The target is an anti-sigma factor antagonist from Bacteroidota, possibly a single domain of the protein.

Target sequence: MGFSVKKEIFEKYTALTIGGSLDSSTAPQFGEEVKQVVTQNPQALVLYVEELSFMSSAGLRMLIFAKQKLGTTASLILVRPQEQLLETLRMTGLIFSVNIVDQYPE

Starting nanobody binder, numbered sequentially along the chain: QVQLVESGGGLAKPGGSLRLSCVATGTLVSRHIMGWYRQAPGKDRELVAEIMPNGGKDYADSVKGRFTISRDDAKNAVYLQMSDLKSEDTAVYYCNILKIPYGGGKDYEYDYWGQGTRVTVSS

This is the structural model for those sequences.
Amino acid sequence: MGFSVKKEIFEKYTALTIGGSLDSSTAPQFGEEVKQVVTQNPQALVLYVEELSFMSSAGLRMLIFAKQKLGTTASLILVRPQEQLLETLRMTGLIFSVNIVDQYPE
Amino acid sequence: QVQLVESGGGLAKPGGSLRLSCVATGTLVSRHIMGWYRQAPGKDRELVAEIMPNGGKDYADSVKGRFTISRDDAKNAVYLQMSDLKSEDTAVYYCNILKIPYGGGKDYEYDYWGQGTRVTVSS
């Protein structure tokens, strides 16, 4: 199962659809997309992660970076994360920095 | 208050093995992303291996199949079993915790590091 990331820009948010495994070998590609999105100052960055089976520390560091750059005026939203990713977010405390939803737009 | 103490480094010949240990105090290794990084002279520190709280593991491509990370929750320790060592593995190896601060503060210190243990692989 290969890693994929697809960016779509909408009027009020930018979406990244991510599948496969986000590990040390694939994180640089994800990181470049995140950096591009945050410089555009969107109202939200939406990550569709239903098909994402693993996220390494490199991926999690990019989530922290994204949240810091988005600040309090924009949302970082994760759509349908798998249970293993949810567990990691809870145990690391990052779950308090993101919004988790079953669908977006809601 | 978090401390990480690495041990097990030393001199090895190519093809040899070493086992690195990292014992943590001040926190539970099972609750964090634990990692081994290395830094060779003149190079940036790079990820070698990591283990997620749920047991998931990630490895740098250069060590896959040769190195294994593991965790012992009862001893509050993380290990790196290194096999088939190569001269390119020569570096200082660091234990790492990725700890994300919570609450209202603006604490941006996410990484905790040990002092490192030196591994030298030479013929």
């Amino acid at each position: 199962m290969g890693f994929s990331v697809k960016k779509e820009i909408f009027e009020k948010y930018t979406a990244l659809t991510i599948g496969g495994s986000l590990d040390s070998s694939t994180a640089p590609q994800f990181g470049e997309e995140v950096k591009q999105v945050v410089t555009q100052n969107p109202q939200a960055l939406v990550l569709y992660v239903e098909e994402l089976s693993f996220m390494s520390s490199a991926g999690l560091r990019m989530l922290i970076f994204a949240k810091q750059k988005l600040g309090t005026t924009a949302s970082l939203i994760l759509v349908r994360p798998q249970e293993q990713l949810l567990e990691t977010l809870r145990m690391t405390g990052l779950i308090f920095s993101v919004n988790i939803v079953d669908q977006y737009p809601e | 208050q978090v401390q990480l103490v690495e041990s097990g480094g030393g001199l090895a010949k190519p093809g040899g093995s070493l086992r690195l240990s990292c014992v943590a105090t001040g926190t539970l290794v099972s609750r964090h992303i634990m990692g081994w990084y290395r830094q060779a002279p003149g190079k940036d520190r790079e990820l070698v291996a990591e283990i997620m709280p749920n047991g998931g593991k990630d490895y740098a491509d250069s060590v896959k199949g040769r190195f294994t990370i593991s965790r012992d929750d009862a001893k509050n320790a993380v290990y790196l079993q290194m096999s088939d060592l190569k001269s390119e593995d020569t570096a200082v190896y660091y234990c790492n915790i990725l700890k994300i601060p919570y609450g209202g503060g603006k604490d941006y210190e996410y990484d905790y590091w040990g002092q490192g243990t030196r591994v030298t692989v030479s013929s």

All structures and effects on binding described here are computed, not measured.

## Variant 1

The pair p.Ser30Lys/p.Gly56Ile weakens predicted affinity for the target. In the binder's CDR1, Ser30 grazes target Met91, whereas lysine finds no stable partner. In CDR2, isoleucine turns the faint contact of Gly56 with target Phe54 into packing against Phe54 and Gln84, but binder Tyr108 leaves target Gln68. Both changes are dropped.

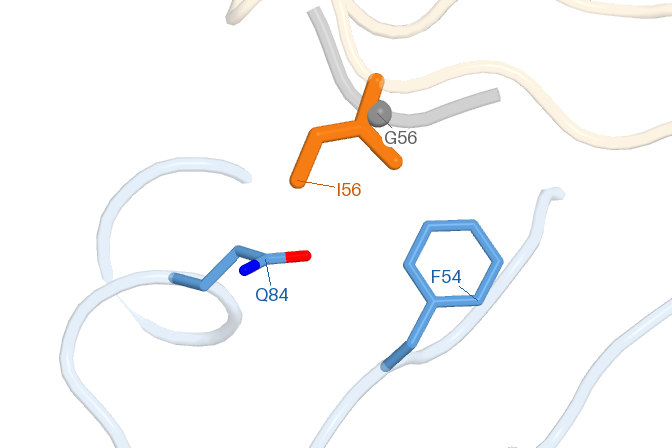
The change p.Gly56Ile beside target Phe54 and Gln84, with the old side chain gray, the new one orange and target residues blue. Each close-up shows one of several predicted models, with close polar atoms joined by dashes; the text counts only contacts that most of the models share.

## Variant 2

Per the model, p.Met52Leu probably leaves recognition of the target intact. Methionine and leucine both rest against target Phe54 from this CDR2 position, suggesting that either hydrophobic side chain suits the aromatic ring. The starting design remains the best so far.

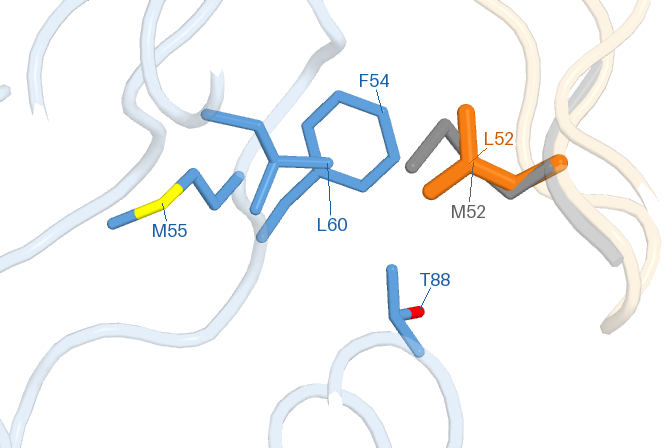
The change p.Met52Leu with target Phe54, Met55, Leu60 and Thr88.

## Variant 3

Carrying p.Glu50Ile/p.Asp111Lys, the binder is predicted to bind far worse than the best design so far, and it has no reliable pose. Binder Glu50 in CDR2 normally hydrogen-bonds to the backbone and side chain of target Ser57, which isoleucine's side chain cannot do. Lysine replaces the CDR3 salt bridge from Asp111 to target Arg61 with a like charge. Either could be responsible, and neither is kept.

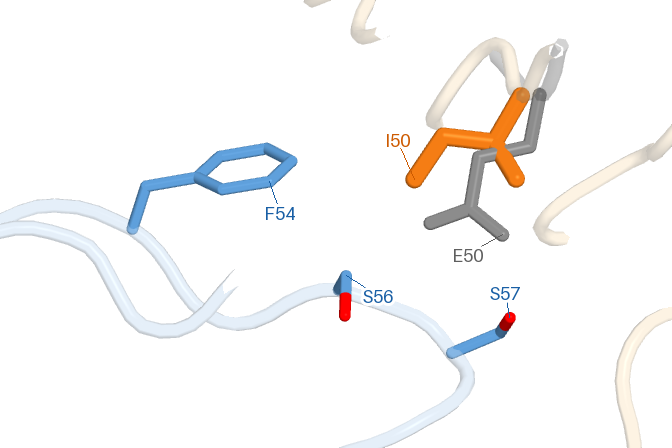
The change p.Glu50Ile in an overlay with target Phe54, Ser56 and Ser57.

## Variant 4

With p.Asn54Pro, predicted binding improves. Asn54 in CDR2 only skims the helical target residues Gln84, Glu87 and Thr88, while proline packs against Glu87. Binder Met52 also reaches target Leu60, and binder Pro53 reaches target Thr92. Proline restricts the backbone and may help seat the loop. This variant becomes the best design so far.

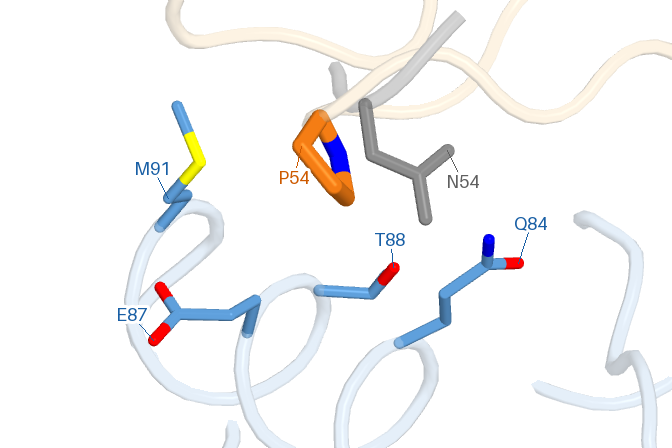
The change p.Asn54Pro with target Gln84, Glu87, Thr88 and Met91.

## Variant 5

As far as modelled binding goes, p.Ser30Glu/p.Pro53Asn/p.Asp58Thr is strongly detrimental. Binder Pro53 packs on target Met91 and Thr92 and makes a backbone hydrogen bond to Thr88; asparagine retains just a trace of the Met91 contact. Binder Asp58 hydrogen-bonds to target Ser24 and lies against Asp23, Phe54 and Ser56, but neither Thr58 nor Glu30 holds a steady contact. The binder shifts, and new CDR3 contacts apparently cannot offset the loosening of CDR2. The changes are discarded.

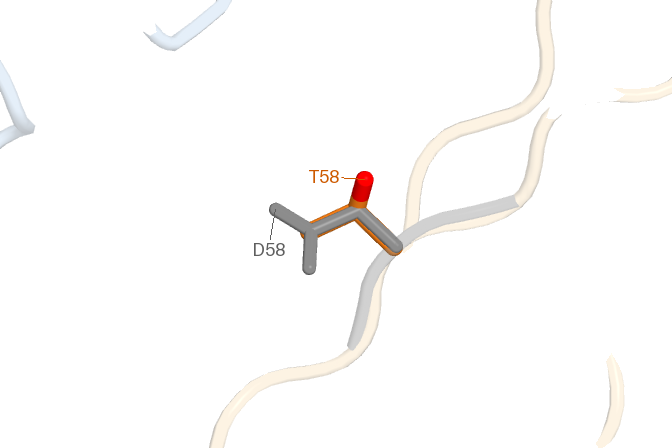
The change p.Asp58Thr in an overlay, with no target residue near enough to draw.

## Variant 6

The combination p.Asp58Gln/p.Ile100Leu/p.Tyr102Phe leaves predicted affinity about as it is. Glutamine preserves the hydrogen bonds to target Ser24 without placing a negative charge beside target Asp23. In CDR3, leucine covers the same target residues as isoleucine: Leu60, Ile64, Thr92 and Leu94. Binder Phe102 gives up the tyrosine's packing on target Phe96 and only brushes Thr92 and Gly93. The set appears tolerated but is not adopted.

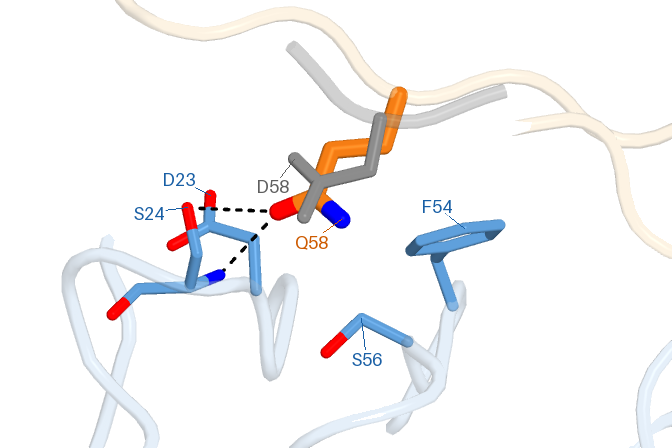
The change p.Asp58Gln with target Asp23, Ser24, Phe54 and Ser56.

## Variant 7

Per the model, p.Gly56Ile on its own probably impairs recognition. Isoleucine again packs on target Phe54 and Gln84, and binder Tyr37 gains a hydrogen bond to target Arg61. However, binder Met52 loses target Leu60 and binder Asp58 moves off target Asp23. A bulky side chain may disturb how CDR2 sits, so glycine stays.

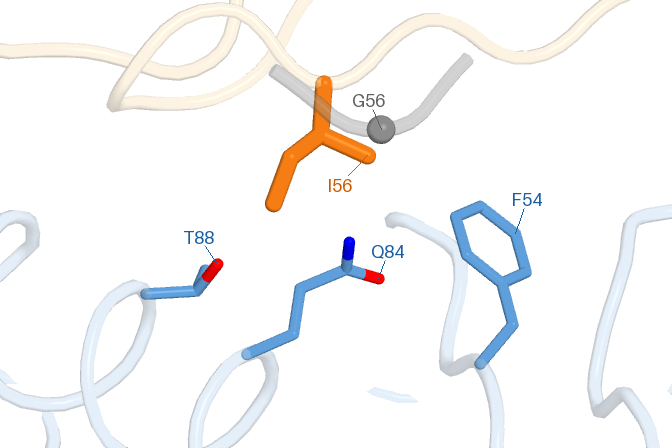
The change p.Gly56Ile with target Phe54, Gln84 and Thr88.

## Variant 8

Carrying p.Gly56Met/p.Tyr59Lys, the binder is expected to bind far worse than the best design so far. Methionine lands on target Met91, away from the glycine's neighbor Phe54, and lysine loses the light contact of Tyr59 with target Ser24. The pose moves, separating binder Ile33, Met52 and Pro53 from target Ser57, Leu60 and Thr92, respectively. This again fits a poor tolerance for bulk at binder position 56, although Lys59 may contribute. Neither change is retained.

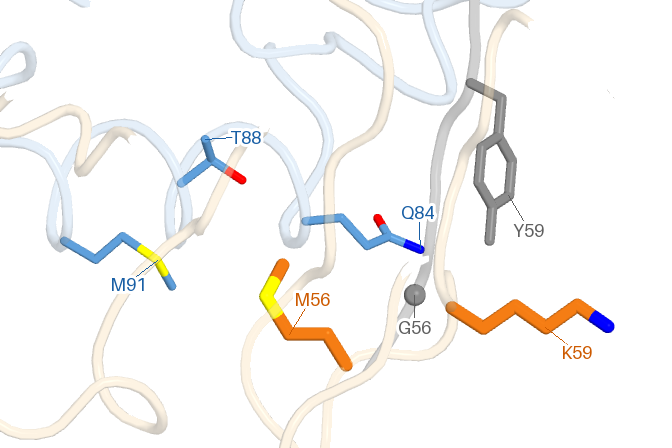
The changes p.Gly56Met/p.Tyr59Lys in an overlay with target Gln84, Thr88 and Met91.

## Variant 9

With p.Ile100Asn, predicted binding suffers. Binder Ile100 covers a largely hydrophobic helical patch formed by target Leu60, Ile64, Thr92 and Leu94. Asparagine keeps the Leu94 contact and hydrogen-bonds to the Thr92 backbone, but lets go of Leu60 and Ile64. The polar bond seems a poor exchange for nonpolar burial, even with binder Tyr102 now reaching target Lys67 and Ser97. Isoleucine stays.

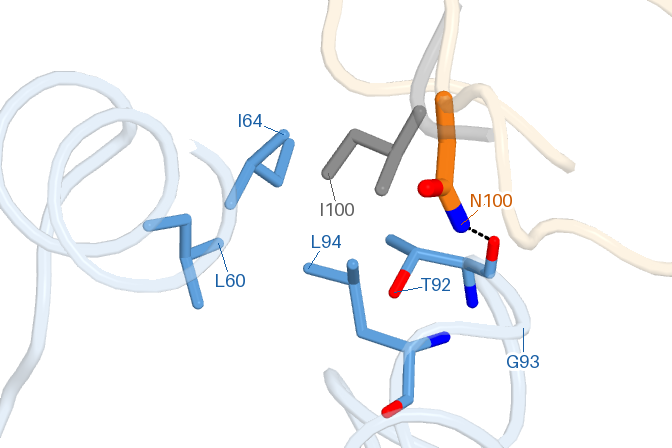
The change p.Ile100Asn with target Leu60, Ile64, Thr92, Gly93 and Leu94.

## Variant 10

For modelled binding, p.Arg31Lys/p.Ile33Val/p.Pro53Ile is roughly neutral. In CDR1, lysine packs on target Met91, which arginine only grazes, while the shorter valine draws back from target Ser57 and Thr92. Binder Ile53 loses Thr92 but retains the Met91 packing and the backbone hydrogen bond to target Thr88. Small gains and losses may cancel, and the best design so far is unchanged.

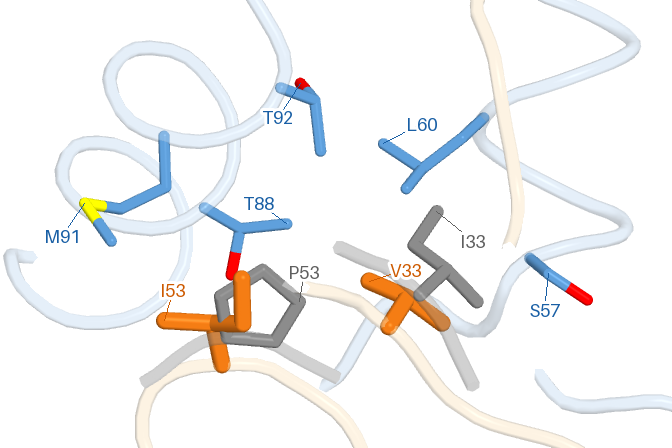
The changes p.Pro53Ile/p.Ile33Val with target Ser57, Leu60, Thr88, Met91 and Thr92.

## Variant 11

The pair p.Pro54Asn/p.Pro101Val leaves predicted affinity essentially level. The restored asparagine packs on target Glu87 as proline does, and neither residue at CDR3 position 101 makes a lasting contact. The binder loses packing on target Leu60 and Thr92, while its Asp107 gains hydrogen bonds to target Gln68 and Ser97. The benefit of Pro54 may therefore depend on context. Both prolines are kept.

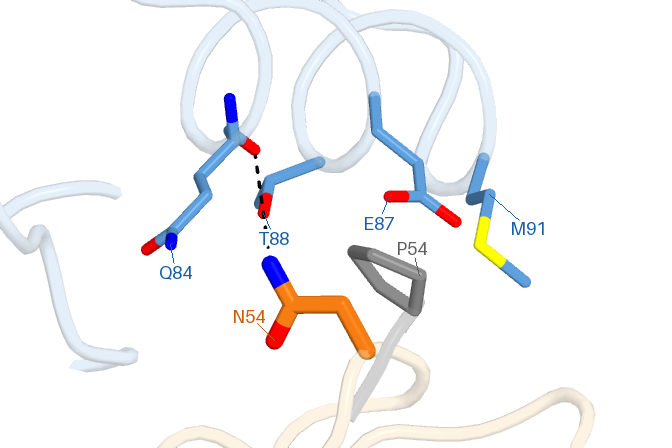
The change p.Pro54Asn with target Gln84, Glu87, Thr88 and Met91.

## Variant 12

Per the model, p.Met52Leu/p.Asp111Tyr probably enhances recognition. Leucine keeps the methionine's packing on target Phe54 and Ser56 but not Leu60. Tyrosine replaces the salt bridge to target Arg61 with a hydrogen bond, so a negative charge seems unnecessary here. The neutral result for p.Met52Leu in variant 2 points toward the tyrosine, but that background differs, and the contacts do not clearly explain the gain. Both changes enter the best design so far.

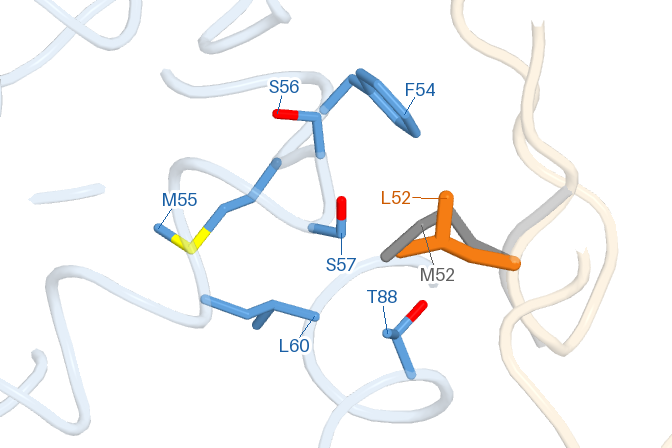
The change p.Met52Leu with target Phe54, Ser56, Ser57 and Leu60.

## Variant 13

Carrying p.Glu50Thr/p.Asp58Arg/p.Tyr102His, the binder is predicted to bind far worse, with no dependable placement on the target. Threonine is probably too short to reproduce the bonds from binder Glu50 to target Ser57. Arginine could complement target Asp23 in charge but may not fit the hydrogen-bonding site at Ser24. Histidine replaces a ring that packs on target Gly93 and Phe96. The effects cannot be separated, and all are dropped.

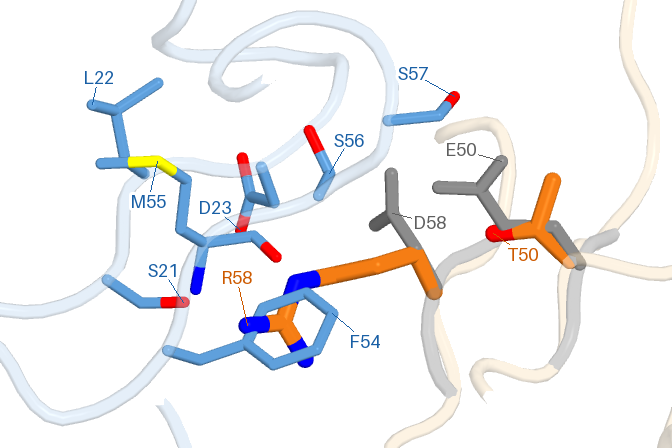
The changes p.Asp58Arg/p.Glu50Thr in an overlay with target Asp23, Phe54, Ser56 and Ser57.

## Variant 14

With p.Pro53Leu, predicted binding suffers greatly. Leucine retains both the backbone hydrogen bond to target Thr88 and the packing on Met91. At target Ser57, binder Ile33 loses contact and binder Leu98 gains it. These small differences do not explain so large a drop, especially as isoleucine is tolerated here within variant 10. Proline stays.

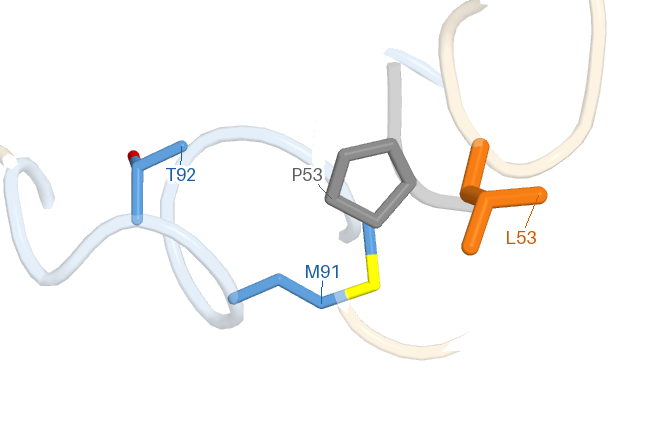
The change p.Pro53Leu with target Met91 and Thr92.

## Variant 15

As far as modelled binding goes, p.Pro54Leu/p.Asp58Arg/p.Ile100Thr is highly detrimental, and no trustworthy pose emerges. The changes remove a proline resting on target Gln84, Glu87 and Met91, the aspartate bonded to target Ser24, and the isoleucine covering target Leu60, Ile64 and Leu94. The smaller, more polar threonine probably suits that hydrophobic patch poorly, but no single change can be blamed. None is carried forward.

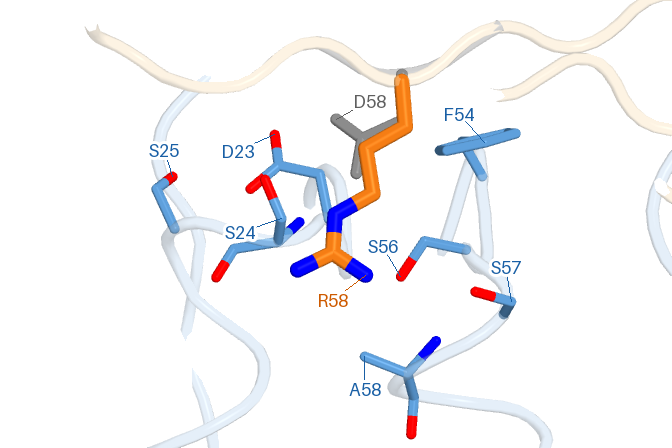
The change p.Asp58Arg in an overlay with target Asp23, Ser24, Phe54 and Ser56.

## Variant 16

The combination p.Arg31Met/p.Glu50Thr/p.Pro53Asp sharply weakens predicted affinity and leaves the pose uncertain. Binder Arg31 has only a marginal contact with target Met91 to lose. Likelier causes are the removal of the glutamate bonded to target Ser57 and the introduction of a charge where proline meets the nonpolar Met91. The set is discarded.

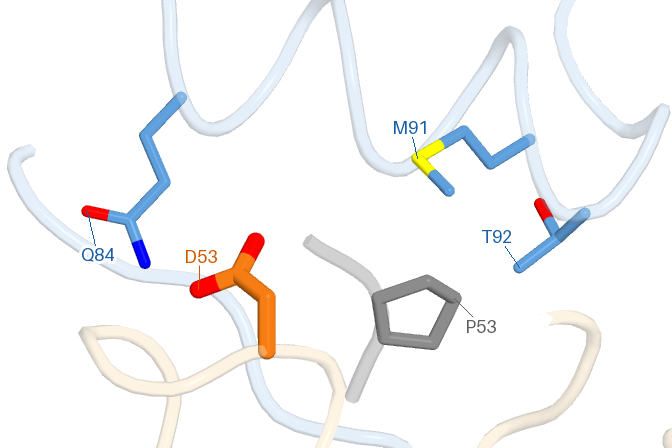
The change p.Pro53Asp in an overlay with target Gln84, Met91 and Thr92.

## Variant 17

Per the model, p.Gly104Tyr probably leaves recognition intact. Gly104 in CDR3 hardly reaches target Gln68, whereas tyrosine lies against Lys67, Gln68 and Gly71, and binder Tyr108 regains Gln68. Extra packing in this region appears to add little, and the change is not taken up.

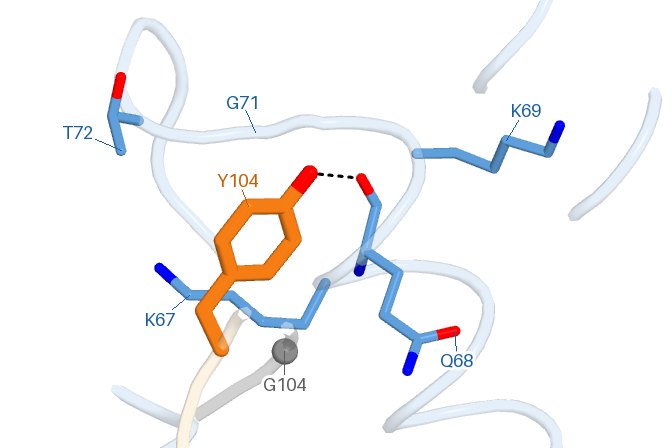
The change p.Gly104Tyr with target Lys67, Gln68 and Gly71.

## Variant 18

Carrying p.Glu50Asp/p.Pro53Arg/p.Pro54Ser, the binder is expected to bind far worse, and its pose cannot be assigned with confidence. Aspartate keeps the glutamate's charge but may fall short of target Ser57. Replacing both prolines could loosen CDR2 where it meets target Gln84, Glu87, Thr88 and Met91, and it puts a large charged residue by the methionine. Their separate contributions are unknown, and none is kept.

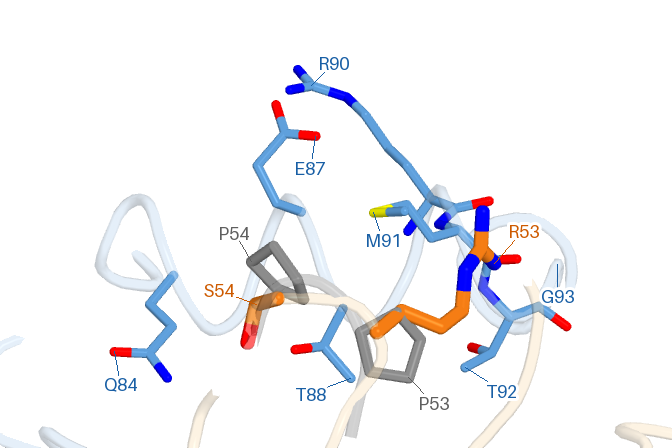
The changes p.Pro53Arg/p.Pro54Ser in an overlay with target Gln84, Glu87, Thr88 and Met91.

## Variant 19

With p.Ile100Leu/p.Tyr102Ala/p.Asp107Asn, predicted binding improves. Leucine holds target Leu60, Ile64 and Leu94 while releasing Arg61. Alanine keeps the tyrosine's contact with target Gly93 but not Phe96, and Asn107, like the aspartate, only skims target Gln68. Binder Pro101 now packs on target Ile64, so CDR3 may settle more closely onto the hydrophobic patch. No change can be credited alone, and all are carried forward.

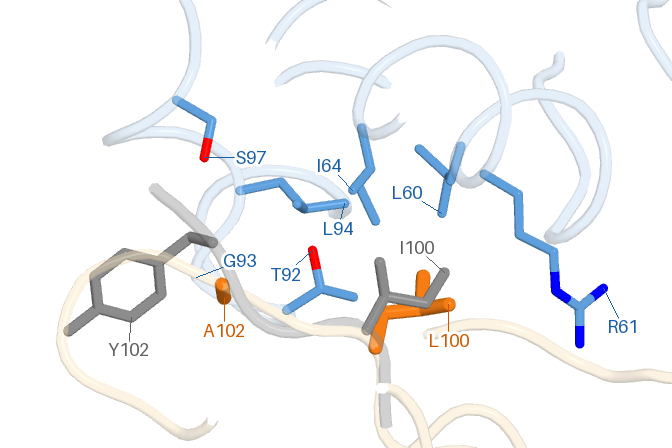
The changes p.Ile100Leu/p.Tyr102Ala with target Leu60, Ile64, Gly93 and Leu94.

## Final design and the target's preferences

Variant 19 is the best design overall, carrying p.Met52Leu/p.Asn54Pro/p.Ile100Leu/p.Tyr102Ala/p.Asp107Asn/p.Asp111Tyr. It is predicted to bind far better than the starting nanobody, with a confidently modelled interface.

Final sequence: QVQLVESGGGLAKPGGSLRLSCVATGTLVSRHIMGWYRQAPGKDRELVAEILPPGGKDYADSVKGRFTISRDDAKNAVYLQMSDLKSEDTAVYYCNILKLPAGGGKNYEYYYWGQGTRVTVSS

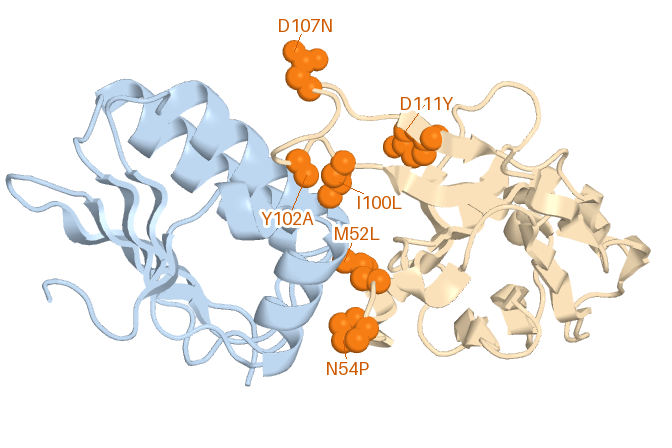
The final complex, with the target pale blue, the binder pale orange and side chains that differ from the start as orange spheres.

The predictions favor a CDR2 anchored by hydrogen bonds, from binder Glu50 to target Ser57 and from binder Asp58 and the Tyr59 backbone to target Ser24. Glutamine appears acceptable at position 58. Every variant replacing Glu50 fares far worse, though always alongside other changes. Between these anchors, the favored binder residues are leucine or methionine at 52 against target Phe54, prolines at 53 and 54 against the helix bearing target Glu87, Thr88 and Met91, and glycine at 56. From CDR1, Ile33 adds packing on target Ser57 and Thr92.

In CDR3, the predictions favor leucine or isoleucine at 100 over target Leu60, Ile64 and Leu94, supported by Pro101, with alanine sufficient at 102. Target Arg61 takes polar or acidic partners: in the final model, a hydrogen bond from binder Tyr111 and a salt bridge from binder Glu109.

The modelled results argue against bulk at binder position 56, leucine at 53 and polar residues at 100. Less certainly, since these occur only in combinations, they also disfavor polar or charged residues at 53, threonine or arginine at 58, and lysine at 111 facing target Arg61.